Q: What surface does this nanobody cover on its target, an archaeal VapC ribonuclease? Positions are numbered sequentially along each chain.

Target: MRVFLDSNVLLKYLAGMEEARSVVERVERGEWTGYINDVVVSEVVYGYLRLALAAPRHRIRSLVASRREEVGRLLMHDVYPLLSRLQLLPTCVGPEPVIRLAMKYGLLPNDAIIAATCRRHGIGVIATFDDDFRRVPWLKVVP

Starting nanobody: EVQLVESGGGVVQPGGSLRLSCVASRIKVSYYFVAWYRQTPGNQRDWLATIFVGGGTYYADSVKGRFTVSRDNAKNTVYLQMNSLRPEDTALYYCRDPRTWYWGQGTLVTVSS

Predicted complex (target, then binder):
């Protein structure tokens, strides 16, 4: 089954949430083919750094610069192995589809880009814990 | 291999507070993850919160704002501070490194009116 993986699934997987780990394990077993785009890559990397560095949001930019070797080791050790197991879809969806989906379904920009990516690549299933995607009738939300 | 032992459970009234402890042995300093879970009778274990290596925390929506995870490296202990407790928080509570297979015996929290 072809499934797009939202960033909150991947972050909760890293945190140890059992339901999120079950989703990723289905991909590892080959039961599902797991897809992401560059929005998910960005959100997982940033979200993990906020968690791992224990820093307020306004401090992350300076910490990335001043502690770049530690940041690089954290990302390559904890995040890259997970992301490398997933299929990266081109995000080139353009501004009009993003705005139309955001308006039509009440989605924030990143979620609208994710929905537009799913539609462009014929992905009808999204793994997410965000209820906002339930407003998109042509996406099945799992778990 | 990390061995984690939960303690601090008890009986509290709704609206009350309780602090759980997760005491560790043989923990490697560089890669500590400690996650808290709870289990009600007849249900699967629910993830609640995790404290990561650098001290950052991540919470399930159901406990965000009420529960706080902290670490005391000198005592080799992770705490779960539970505030504004509700009857639905009644459960057996566990701490675990999510990278391992082992579950402790847990510590029972009862919130009764």

A: It covers a largely helical surface: target residues Tyr13 to Arg21, Tyr48 to Ala54, and Glu70 to Asp78. Structures and outcomes here are computed rather than measured, with each effect reflecting how a predicted interface is rated.

Q: The binder's Pro98, in CDR3, rests on target Ala15 and Gly16. What does Pro98→Ile do?

A: The variant ranks worse than the starting design, which remains the running best. No reliable binding arrangement emerges, so contacts cannot explain the loss.

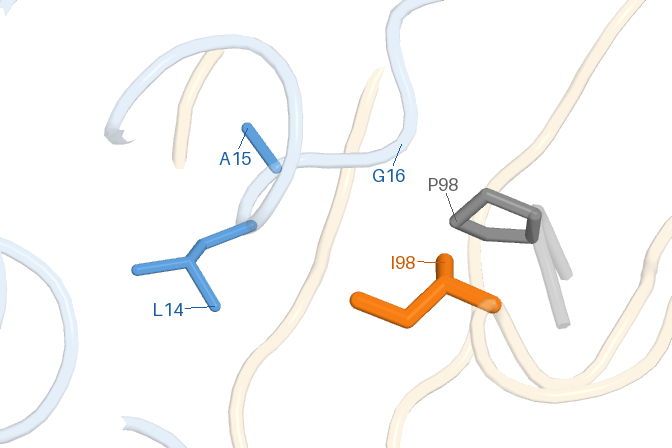
Pro98→Ile beside target Leu14, Ala15 and Gly16, with the old side chain gray, the new one orange and target residues blue. Dashes in these pictures mark polar contacts in a single prediction; a bond that most other predictions lack is treated as absent in the text.

Q: What about Gly55→Asp in CDR2, where the glycine only grazes target Ala52 and Ala54?

A: Predicted affinity rises, and the mutation is kept. The backbones of Asp55 and neighboring Gly56 each gain a hydrogen bond to the backbone of target Ala52. Aspartate may favor a loop shape suited to this pairing.

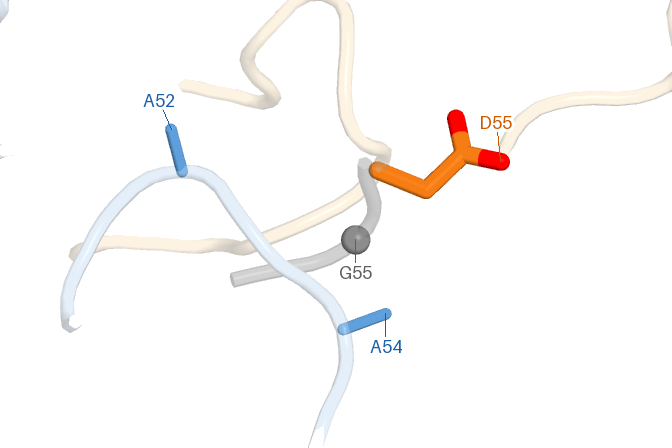
Gly55→Asp with target Ala52 and Ala54.

Q: In CDR1, Phe33 lies against target Tyr48 and Asp78. How does Phe33→Pro fare?

A: It is a better predicted binder and becomes the running best. Proline makes no consistent target contact here, so the benefit may come from stiffening the loop.

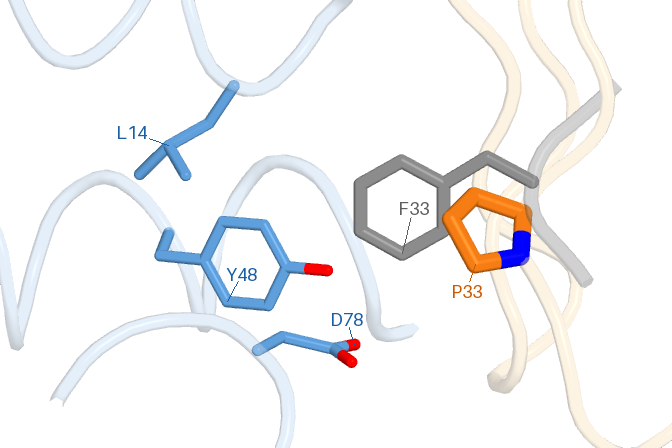
Phe33→Pro with target Leu14, Tyr48 and Asp78.

Q: The binder's Arg96 forms a salt bridge with target Glu18 but sits near the positive Arg21. What happens with Arg96→Ser?

A: The ranking is about the same, so arginine stays. Serine has no lasting target contact, and binder Trp101 shifts from target Glu25 to Glu18. Losing an attraction and a repulsion together may even out.

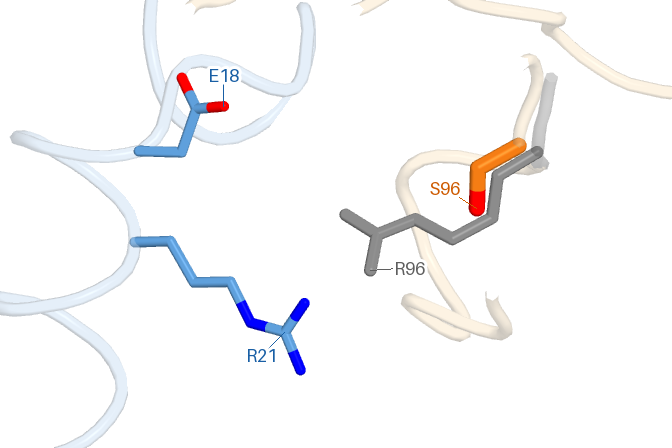
Arg96→Ser with target Glu18 and Arg21.

Q: And Gly56→Ala, where the binder's backbone hydrogen-bonds to that of target Ala52?

A: This ranks far worse and is dropped. The prediction settles on no convincing pose. Glycine can adopt backbone angles that alanine disfavors, and this loop may need them.

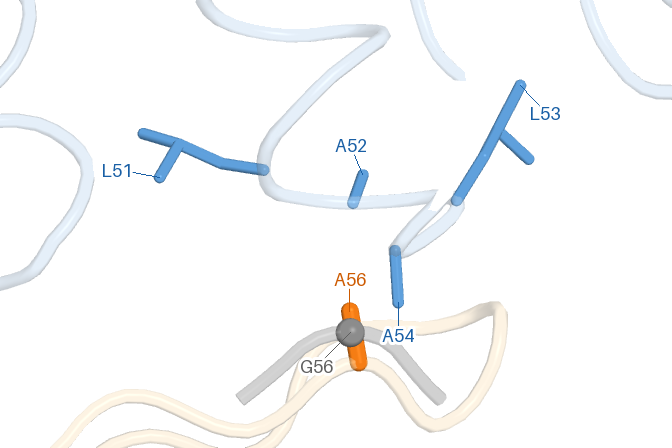
Gly56→Ala with target Leu51, Ala52, Leu53 and Ala54.

Q: The binder's Gly54 makes backbone hydrogen bonds with target Ala52 and Ala54. What comes of Gly54→Leu?

A: The variant ranks better and takes over as the running best. Leucine reaches target Leu53, Glu70 and Leu74, probably burying hydrophobic surface that glycine leaves uncovered.

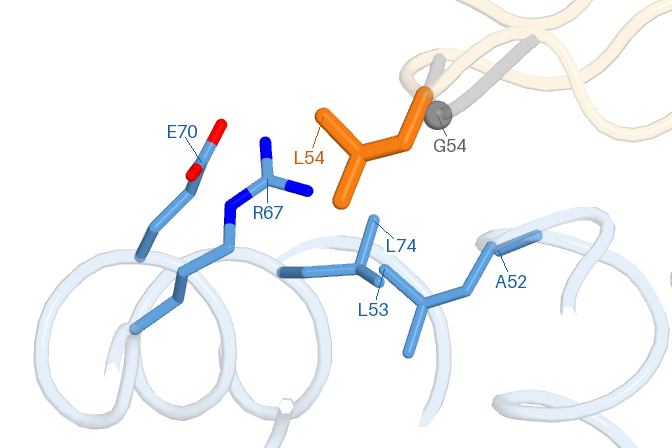
Gly54→Leu with target Ala52, Leu53, Arg67, Glu70 and Leu74.

Q: Binder Pro98 now touches target Ala15 and Gly16, and its backbone hydrogen-bonds to Arg21. What does Pro98→Trp do?

A: Predicted affinity is essentially unchanged, and proline remains. Tryptophan lies against target Tyr13, Leu14 and Gly16, but both this position and binder Thr100 lose their backbone bonds to Arg21. The new packing may only offset the losses.

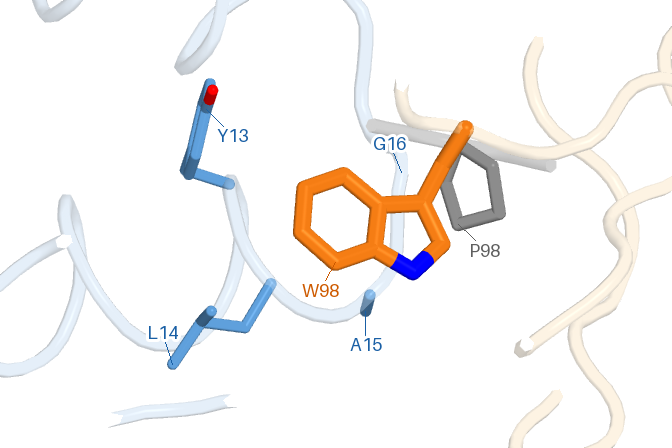
Pro98→Trp with target Tyr13, Leu14, Ala15 and Gly16.

Q: With Leu54 in place, binder Gly56 still bonds to the backbone of target Ala52. How does Gly56→Ala fare now?

A: It is again a far poorer predicted binder, so glycine stays. Alanine touches target Ala52 and Ala54 but loses the backbone bond. Binder Tyr58 gains a hydrogen bond to target Leu51, and binder Arg99 gains contacts with Tyr13 and Leu14, yet these do not compensate. Both results suggest that the loop's shape depends on glycine.

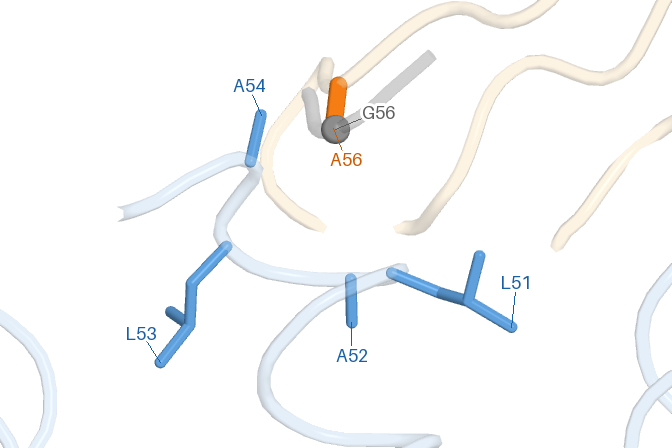
Gly56→Ala with target Leu51, Ala52, Leu53 and Ala54.

Q: What about Ala35→Thr, where the binder's alanine just brushes target Ala15?

A: Predicted affinity falls, and alanine is retained. Threonine does hydrogen-bond to the backbone of Ala15, so the contacts leave the result unexplained. Its extra bulk may crowd the site.

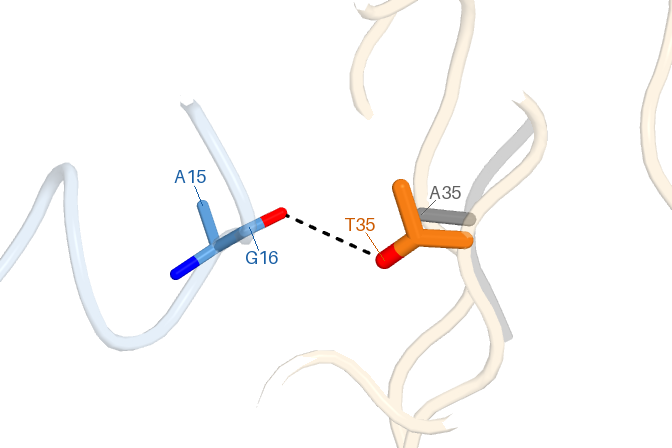
Ala35→Thr with target Ala15 and Gly16.

Q: In CDR2, Thr50 hydrogen-bonds to the backbone of target Ala15, while Leu54 nestles against target Leu53, Glu70 and Leu74. What follows from Thr50→Glu + Leu54→Lys?

A: The pair ranks far worse, and neither mutation is kept. No dependable pose is found. Glutamate cannot donate a hydrogen bond as threonine does, and lysine puts a charge where leucine packed, but their effects cannot be separated.

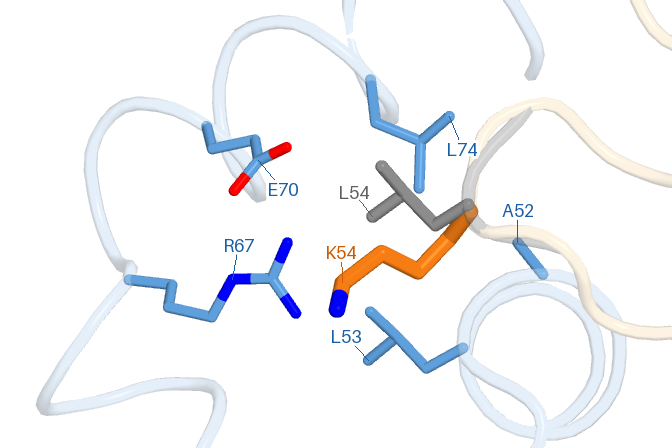
Leu54→Lys, laid onto the earlier design's pose, with target Ala52, Leu53, Arg67, Glu70 and Leu74.

Q: Binder Pro98 still sits on target Ala15 and Gly16, with its backbone bond to Arg21. How about Pro98→Leu?

A: This gives a better predicted binder, the new running best. Leucine keeps the Ala15 and Gly16 contacts, although it and binder Thr100 lose the Arg21 bonds, and binder Trp101 leaves target Glu25. Since isoleucine and tryptophan bring no gain, shape probably matters more than hydrophobicity alone, though isoleucine is tested only in the starting design.

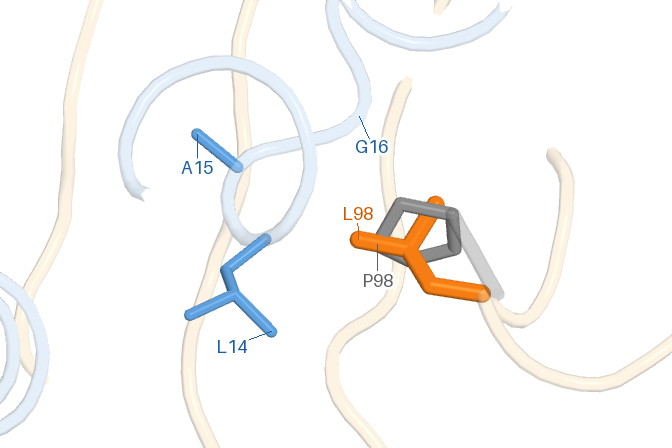
Pro98→Leu with target Leu14, Ala15 and Gly16.

Q: In CDR1, Tyr31 only skims target His77. What does Tyr31→Gln do?

A: The ranking holds about level, and tyrosine stays. Glutamine's contact with His77 is just as faint, suggesting a peripheral position.

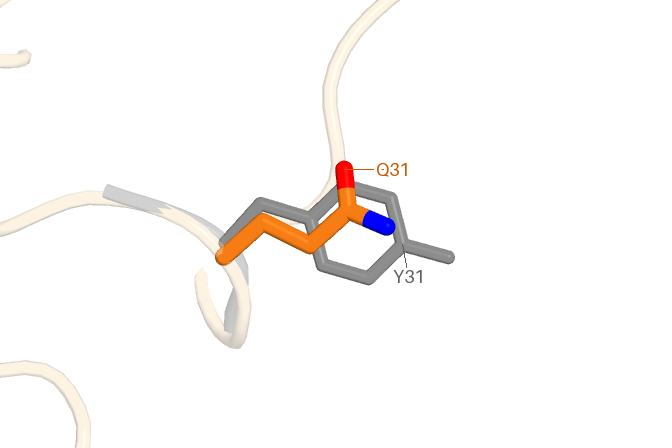
Tyr31→Gln, with no target residue close enough to be drawn.

Q: The binder's Pro33 now lightly touches target Tyr48 and Asp78. What happens with Pro33→Leu?

A: Predicted affinity falls sharply, so proline stays. Leucine only grazes those residues and target Leu14. Binder Arg99 gains contact with target His77, while binder Tyr32 loses His77 and Tyr58 loses Met17. With proline outranking both phenylalanine and leucine, its compact, rigid ring probably helps position the loop.

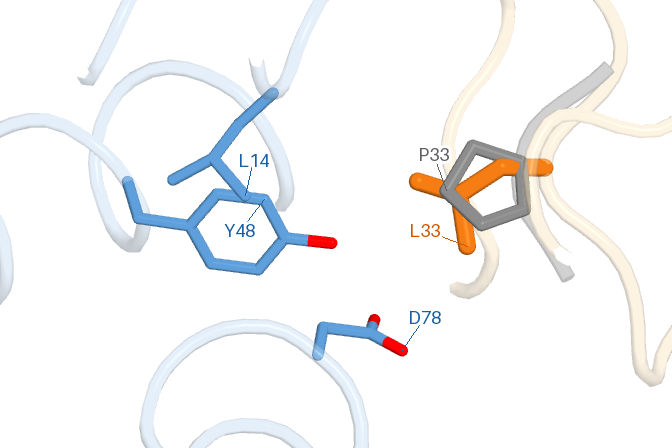
Pro33→Leu with target Leu14, Tyr48 and Asp78.

Q: Binder Tyr32 leans on target His77, and binder Tyr58 on target Ala15, Met17 and Leu51. How does Tyr32→His + Tyr58→Leu fare?

A: It ranks better, and both mutations carry forward. His32 has no stable target contact, Leu58 keeps only Leu51, and binder Thr50 stops packing against Ala15. In CDR3, however, Arg96 now packs against target Arg21, and Trp101 both packs against and hydrogen-bonds to target Tyr13. That resettling may explain the gain, but neither mutation can be credited alone.

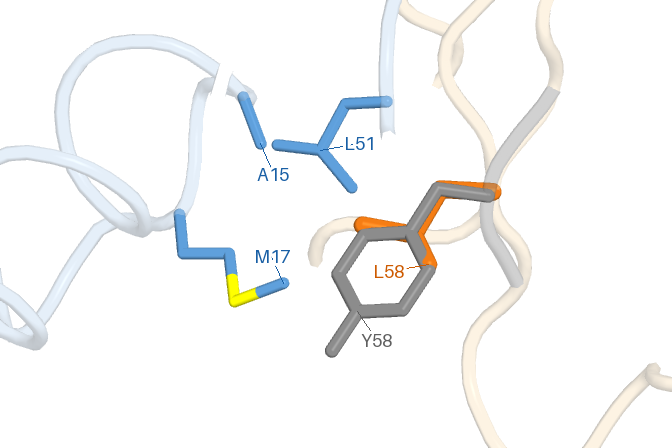
Tyr58→Leu with target Ala15, Met17 and Leu51.

Q: Binder Leu54 contacts target Leu53 and Leu74 and bonds to the backbone of Ala54. What about Leu54→Ile?

A: The variant is a poorer predicted binder, so leucine stays. Isoleucine keeps those contacts and adds target Glu70, while binder Thr50 regains its packing on Ala15. Contacts do not explain the decline; branching nearer the backbone may strain the loop.

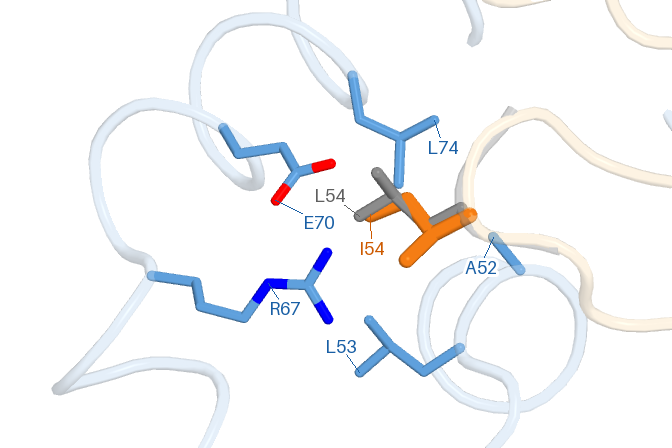
Leu54→Ile with target Ala52, Leu53, Arg67, Glu70 and Leu74.

Q: Which design is best overall?

A: The one carrying Tyr32→His + Phe33→Pro + Gly54→Leu + Gly55→Asp + Tyr58→Leu + Pro98→Leu. It ranks far better than the start, and its interface is predicted with confidence.

Final nanobody: EVQLVESGGGVVQPGGSLRLSCVASRIKVSYHPVAWYRQTPGNQRDWLATIFVLDGTLYADSVKGRFTVSRDNAKNTVYLQMNSLRPEDTALYYCRDLRTWYWGQGTLVTVSS

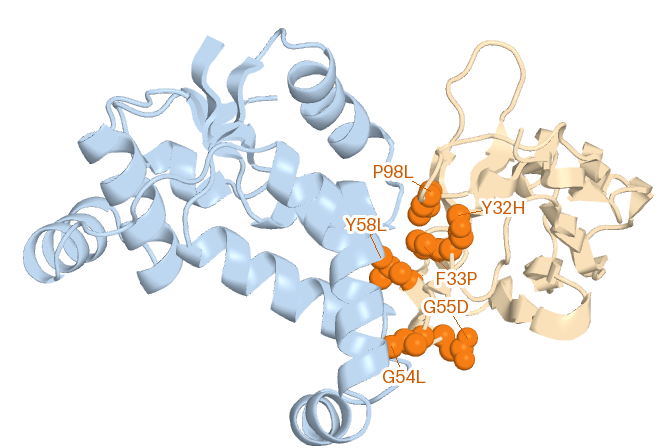
The whole final complex, with the target pale blue, the binder pale orange and side chains that differ from the start as orange spheres.

Q: What does this target want from a binder?

A: The predictions favor backbone pairing combined with well-shaped hydrophobic packing. In CDR2, that means Leu54 against target Leu53 and Leu74, Asp55 beside it, and Gly56 bonding to the backbone of target Ala52. They also favor a rigid Pro33 in CDR1, Leu98 over target Ala15 and Gly16, and His32 with Leu58 as a pair.

Binder Tyr37, Trp47 and Thr50 hydrogen-bond to the backbone of target Ala15 or Gly16, Phe52 covers target Leu51 and its neighbors, and Trp101 meets target Tyr13, though none is tested alone. Binder positions 31 and 96 appear tolerant.

The predictions disfavor alanine at 56, leucine at 33, threonine at 35, isoleucine at 54 or 98, and the charged combination of Glu50 and Lys54.